Scientist: The target is a STAS/SEC14 domain-containing protein: MEPSERWLLRVEDGVLVVEFPHGTGLSPADGEALLDRWRDVATPSAVEAVVIVVRTSRACSDAGRRALRESAQIAVARGVDRFAVVGERSKRQFLKRTIDVEDVEVEAFNDPSAAATWASPPDSDSSLTIEPTL

The starting binder is a nanobody: EVQLLESGGGEVQPGGSLRLSCAASGFTFSSFYMSWYRQAPGKQREWVSTIDTGGGTVYAESVKGRFTISRDNAKNTLYLQMSSLRAEDTAVYYCAAVGFLEGSDSAKRYWGQGTLVTVKP

Modelled complex:
Amino acid sequence: MEPSERWLLRVEDGVLVVEFPHGTGLSPADGEALLDRWRDVATPSAVEAVVIVVRTSRACSDAGRRALRESAQIAVARGVDRFAVVGERSKRQFLKRTIDVEDVEVEAFNDPSAAATWASPPDSDSSLTIEPTL
Amino acid sequence: EVQLLESGGGEVQPGGSLRLSCAASGFTFSSFYMSWYRQAPGKQREWVSTIDTGGGTVYAESVKGRFTISRDNAKNTLYLQMSSLRAEDTAVYYCAAVGFLEGSDSAKRYWGQGTLVTVKP
């Protein structure tokens, strides 16, 4: 039984999708685990965009904030040029402030489907699906 | 001011080897993620390899096992050792750096000017 299923990280059609489910947080221990998962998932593939979906209402620790910033730096270092951030207004604002890399577009959404469409490459068949808020 | 200067490009036969260097200045080198990219004529720039601040490395699948990224923080220099070169490796190779300048709230990505690698048929 893997207790590490707290976050959902996957790559589909050149988009890395990161989901923080209901009830999850980013404590200091969570931040380190996120970085480890990120490094594992970001093995060489043609990733050009990231979609971050925040479903949890829990606050992010300072260590969690630093882990998110470092994860964004890794993504940018590997050629990502746009981030879609999805969640409540406060979560979107937090993410935009945290993912502050010059020459990288960060766009906020409250609808995961809109974020997926925006992030997808222009020539994709739009097969990327992200569960709506339930 | 940040400067990244690539060198070591040139012509090589298939199966040959080259070592690229990137001399860096104007920032705390050890605190930046360092990367190599390449761009073949008429194609989009593609990511090749990244080395993180702790020395961890990752490679694009097309170069894995043939290329080795490394850094020397004492010399502020990034390297790419290329071996078993193929015609498809022909490209301009770019050094890139991502990180925070001292006193900055924002991370920034910087690019070098590039060095040409040509693998002759």

Where do they meet, numbering each chain sequentially?

Colleague: The nanobody covers the target helix spanning R69 to R78, reaches R39 and P44, and lays CDR3 along the target loop around D100. Nothing here is measured; structures and outcomes alike are computed predictions.

Scientist: Binder V58 in CDR2 rests on target P44 and R78, and S106 in CDR3 hydrogen-bonds to target D100. What do V58->T and S106->E do to engagement?

Colleague: Probably weaken it, with no reliable pose. Glutamate may repel target D100, but either change could be responsible. The start remains our reference.

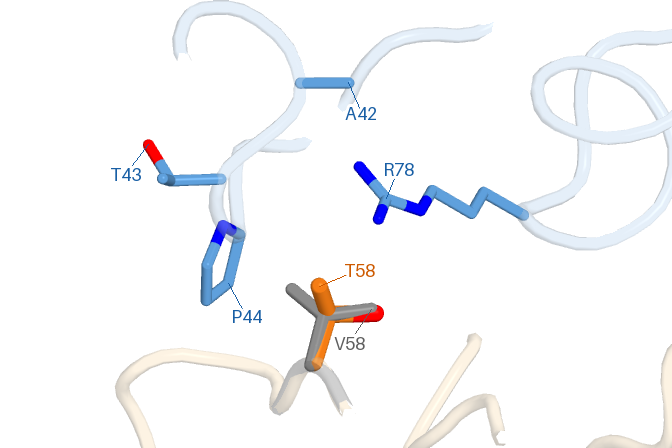
V58->T overlaid on the earlier pose near target P44 and R78, with the old side chain gray, the new orange and the target blue. The close-ups each come from a single predicted structure, whose polar contacts are dashed; the text follows the consensus of the predictions, so the two can differ.

Scientist: Binder D105 hydrogen-bonds to target R69 through its backbone. Is D105->E an upgrade?

Colleague: Yes, a predicted upgrade, and the new reference. E105 only grazes R69, so the contacts don't explain the gain.

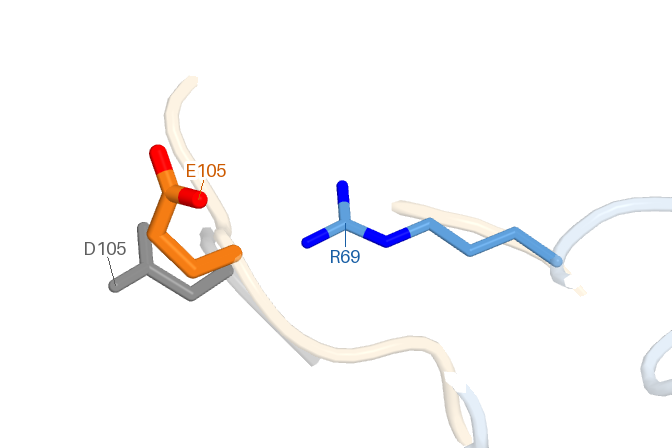
D105->E beside target R69.

Scientist: Binder V98 sits against target Q73, V76 and A77. Is V98->L an improvement or a regression?

Colleague: A predicted regression, with no dependable pose. Leucine may be too long to fit against the helix.

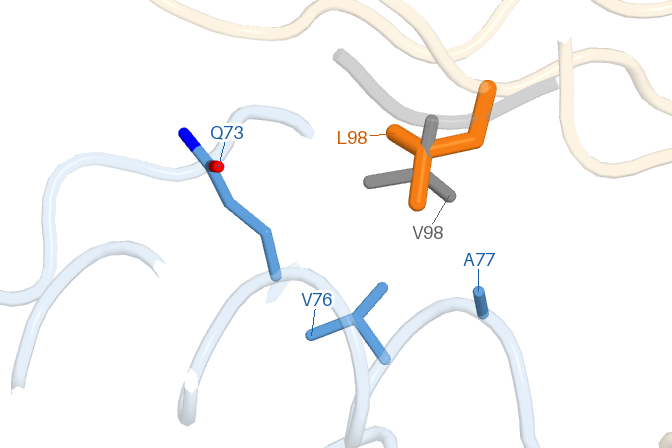
V98->L beside target Q73, V76 and A77.

Scientist: Binder E105 brushes target R69. How does E105->Y affect engagement?

Colleague: Probably far weaker engagement. The binder's placement becomes uncertain; perhaps this part of CDR3 cannot accommodate an aromatic ring.

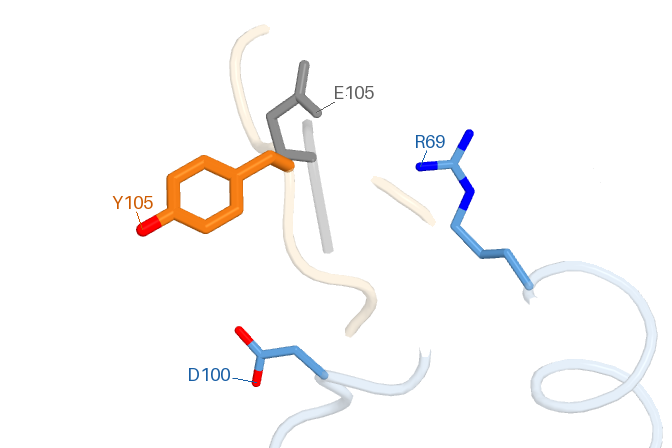
E105->Y near target R69 and D100.

Scientist: Binder Y59 has no steady contact, while A107 touches target Q73 and V101 and pairs backbones with D100 and E102. Is Y59->L with A107->L an upgrade?

Colleague: Yes, a large predicted upgrade, and both carry into the reference. The pose shifts: L107 nestles against target A72, Q73 and V76 and pairs backbones with T98 and D100. Binder F100 trades target Q73 for T98, and the backbones of binder S31 and V98 bond to Q73. L59 still makes no steady contact, so better hydrophobic packing at 107 is the likely reason, though neither change is tested alone.

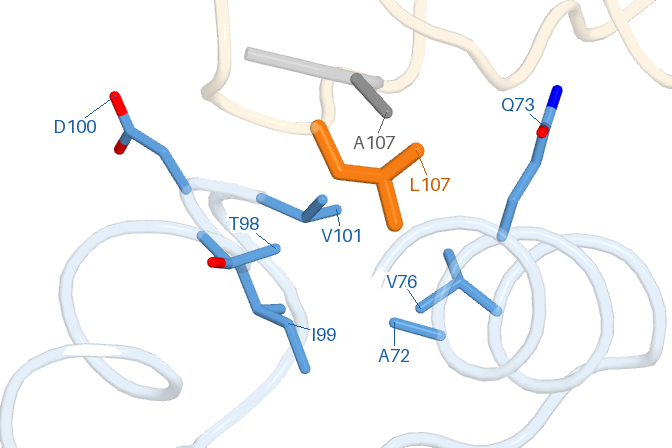
A107->L among target A72, Q73, V76, T98 and D100.

Scientist: Binder F32 skims target Q73, and L107 has that helix packing. Do F32->Y and L107->T improve binding or set it back?

Colleague: A large predicted regression, with no trustworthy pose. Smaller, polar threonine may lose leucine's packing, though Y32 could contribute.

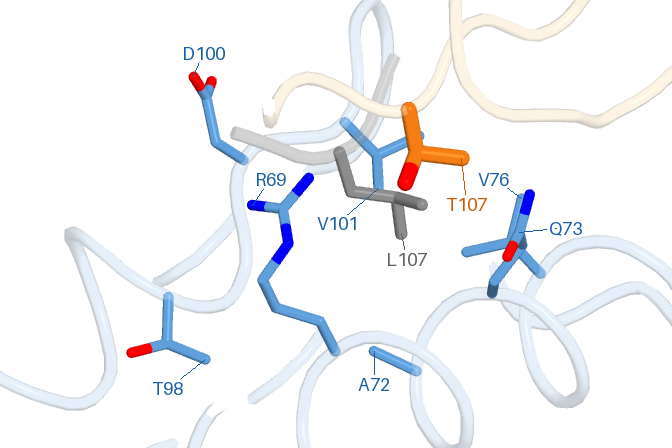
L107->T near target A72, Q73 and V76.

Scientist: Binder F100 lies against target R69 and T98, and K108 forms a salt bridge with target D100. What do you expect from F100->D with K108->H?

Colleague: Probably far weaker engagement. The new aspartate forms a salt bridge with target R69, but H108 has no steady contact, and binder L107 loses target V76. The new charge pair apparently cannot replace the ring's packing and the lysine's bridge.

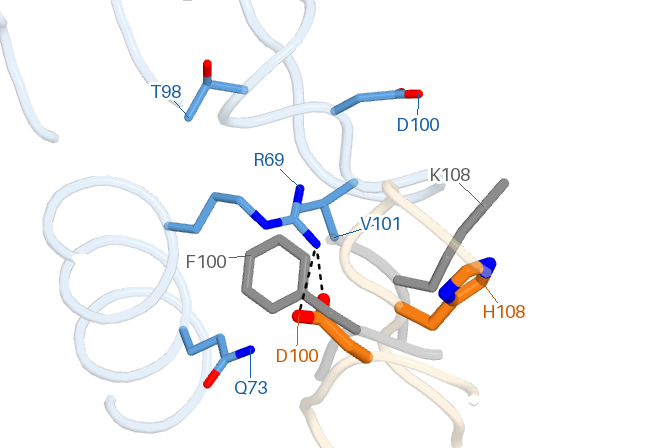
F100->D and K108->H near target R69, T98 and D100.

Scientist: Binder V58 now touches target R78. Is V58->Y an upgrade?

Colleague: No, a predicted sideways move, so the reference stays. Tyrosine also reaches target P44, while binder E105 loses the salt bridge to target R69 that it has in the reference. These effects may cancel.

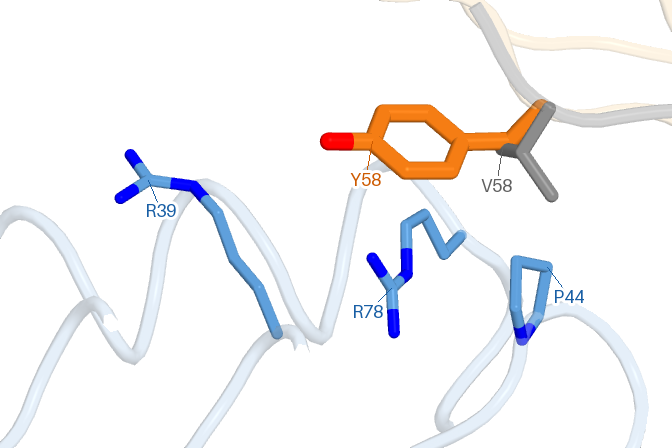
V58->Y near target R39, P44 and R78.

Scientist: Binder V98 contacts target Q73, V76 and A77, and K108 pairs with target D100. Is V98->T with K108->Q an improvement or a regression?

Colleague: Neither; predicted binding is on par. Threonine, shaped like valine, keeps the backbone bond to Q73 and the packing on V76 and A77. Q108 loses the salt bridge, while binder Y33 gains a hydrogen bond to target E70, possibly compensating.

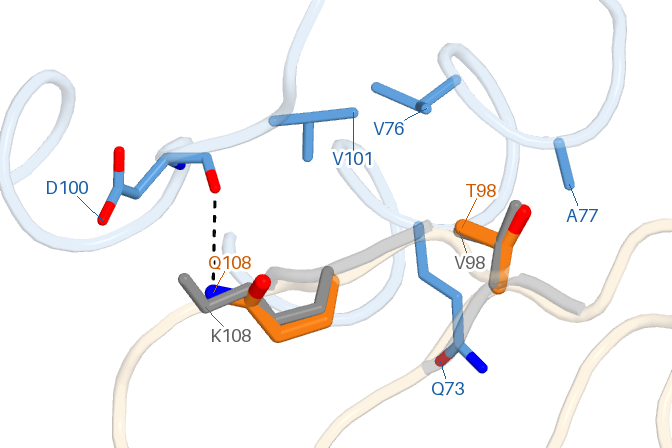
V98->T and K108->Q near target V76, A77 and D100.

Scientist: Binder G99 grazes target Q73, and F100 leans on target R69 and T98. What follows from G99->A with F100->L?

Colleague: Probably much weaker engagement. The pose shifts, L100 moves onto target Q73, and A99 has no steady contact. Binder S31 and V98 lose their backbone bonds to Q73. The loop may need glycine's flexibility, the ring, or both.

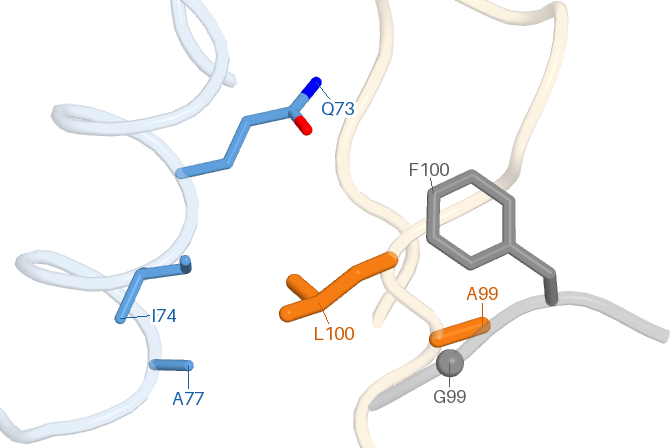
G99->A and F100->L near target Q73, I74 and A77, with the old binder overlaid on the new pose.

Scientist: In CDR1, the S31 backbone bonds to target Q73, and Y33 covers target Q73, I74 and A77. Is S31->T with Y33->I an upgrade?

Colleague: No, a sideways move in the prediction. Those contacts persist, plausibly because a backbone bond doesn't require serine and isoleucine covers the same surface.

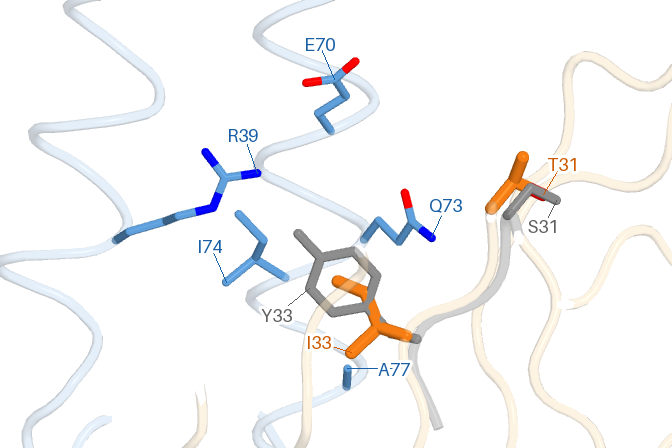
S31->T and Y33->I near target Q73, I74 and A77.

Scientist: Binder V98 meets target Q73, V76 and A77, and F100 meets target R69 and T98. Is V98->W with F100->R better or worse for binding?

Colleague: Far worse, as modelled, with no convincing pose. Tryptophan may crowd the helix, and arginine may repel target R69; this design cannot separate the two.

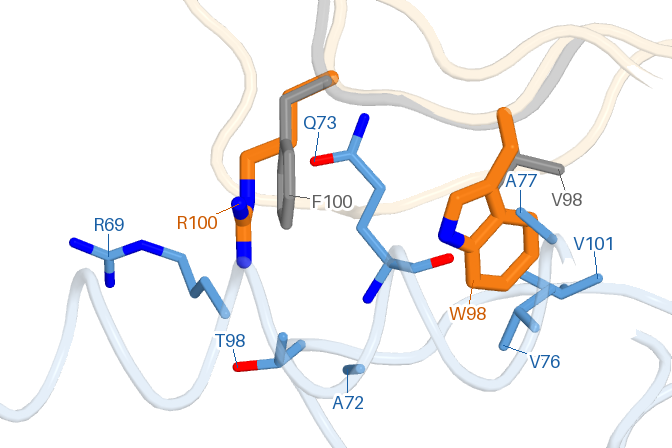
V98->W and F100->R overlaid on the earlier pose near target R69, Q73, V76 and T98.

Scientist: Binder R109 hydrogen-bonds to the backbone of target V76 and touches V101. What does R109->H do to engagement?

Colleague: Probably weakens it. Histidine lies against both residues but loses the hydrogen bond, and binder L107 loses its backbone bond to target D100. Despite new contacts from binder Y37, arginine's reach seems to matter.

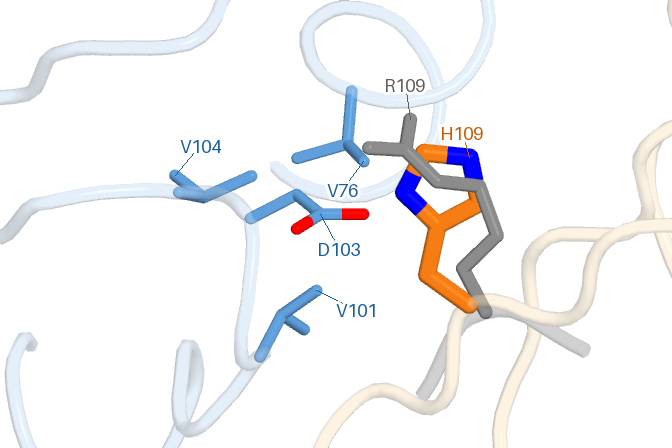
R109->H near target V76 and V101.

Scientist: Binder E105 forms a salt bridge with target R69, and S106 bonds to the backbone of target R97. Is E105->I with S106->R an upgrade?

Colleague: No, predicted binding is about level. I105 makes only glancing contacts, while R106 forms a salt bridge with target D100. One charge pair may stand in for the other.

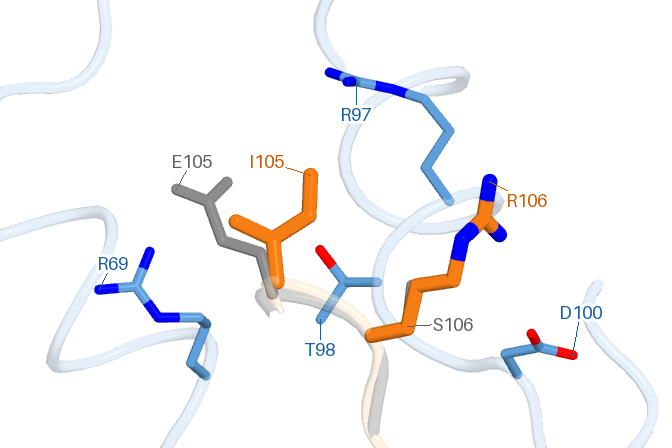
E105->I and S106->R near target R69, R97 and D100.

Scientist: Binder F100 rests on target R69 and T98, and L107 on target A72, Q73 and V76. Is F100->I with L107->N an improvement or a regression?

Colleague: A large predicted regression, without a reliable pose. Removing the ring and putting a polar amide against the helix may undermine both packing sites.

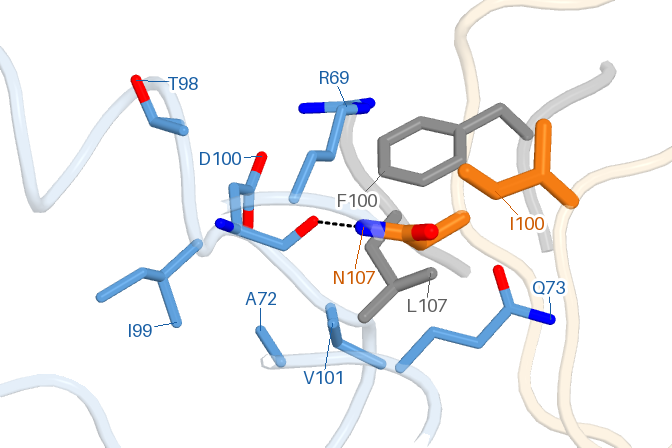
F100->I and L107->N near target R69, A72, Q73 and T98.

Scientist: Binder L107 and R109 both contact target V76, by packing and hydrogen bonding respectively. What do you predict for L107->W with R109->L?

Colleague: Probably weaker engagement. The binder adopts a different pose, with W107 on target L8, F20 and L34, and L109 on target R6 and L8. Tryptophan's bulk or the lost arginine bond may disfavor the original site.

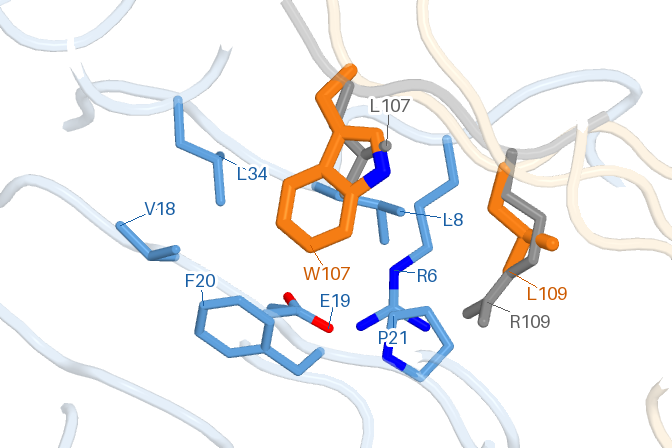
L107->W and R109->L near target R6, L8, F20 and L34, with the old binder overlaid on the new pose.

Scientist: Binder Y33 lies across target Q73, I74 and A77. Is Y33->H an upgrade?

Colleague: No, a predicted sideways move. Histidine touches the same residues, suggesting this surface doesn't require tyrosine.

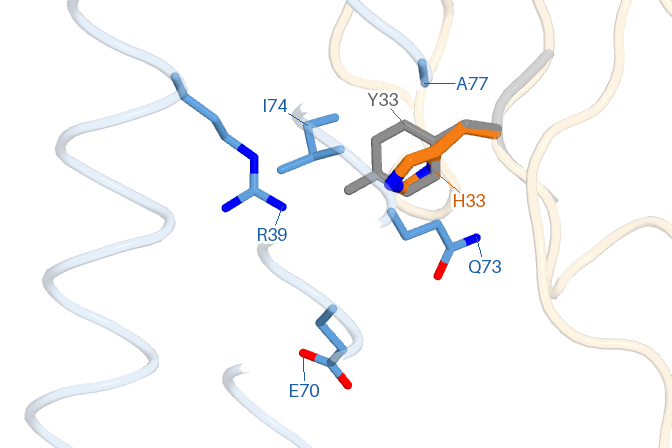
Y33->H near target Q73, I74 and A77.

Scientist: Which design comes out best overall?

Colleague: The reference carrying D105->E, Y59->L and A107->L, which has a confident pose and is predicted to bind far better than the start: EVQLLESGGGEVQPGGSLRLSCAASGFTFSSFYMSWYRQAPGKQREWVSTIDTGGGTVLAESVKGRFTISRDNAKNTLYLQMSSLRAEDTAVYYCAAVGFLEGSESLKRYWGQGTLVTVKP

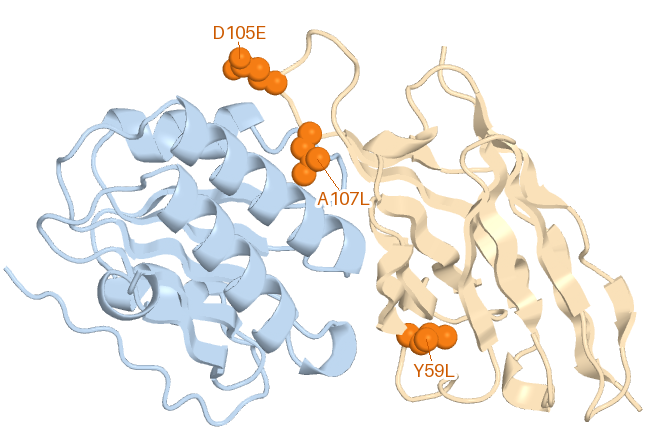
The final complex, with the target pale blue, the binder pale orange, and binder L59, E105 and L107 as orange spheres.

Scientist: So what does this target want from a binder?

Colleague: The predictions favor a CDR3 fitted closely to the helix and its neighboring loop. That means leucine at binder 107 against target A72, Q73 and V76, and phenylalanine at binder 100 against target R69 and T98, though the evidence for both comes from paired changes. They also favor a compact, valine-sized residue at binder 98, arginine at 109 reaching the backbone of target V76, and glutamate over aspartate at binder 105.

Binder positions 31, 33 and 58 accept the substitutions tried in the later designs, and individual salt bridges appear replaceable. The predictions argue against larger residues at 98, tyrosine at 105, shortening R109, and designs that give up F100 or put polar or very bulky side chains at 107.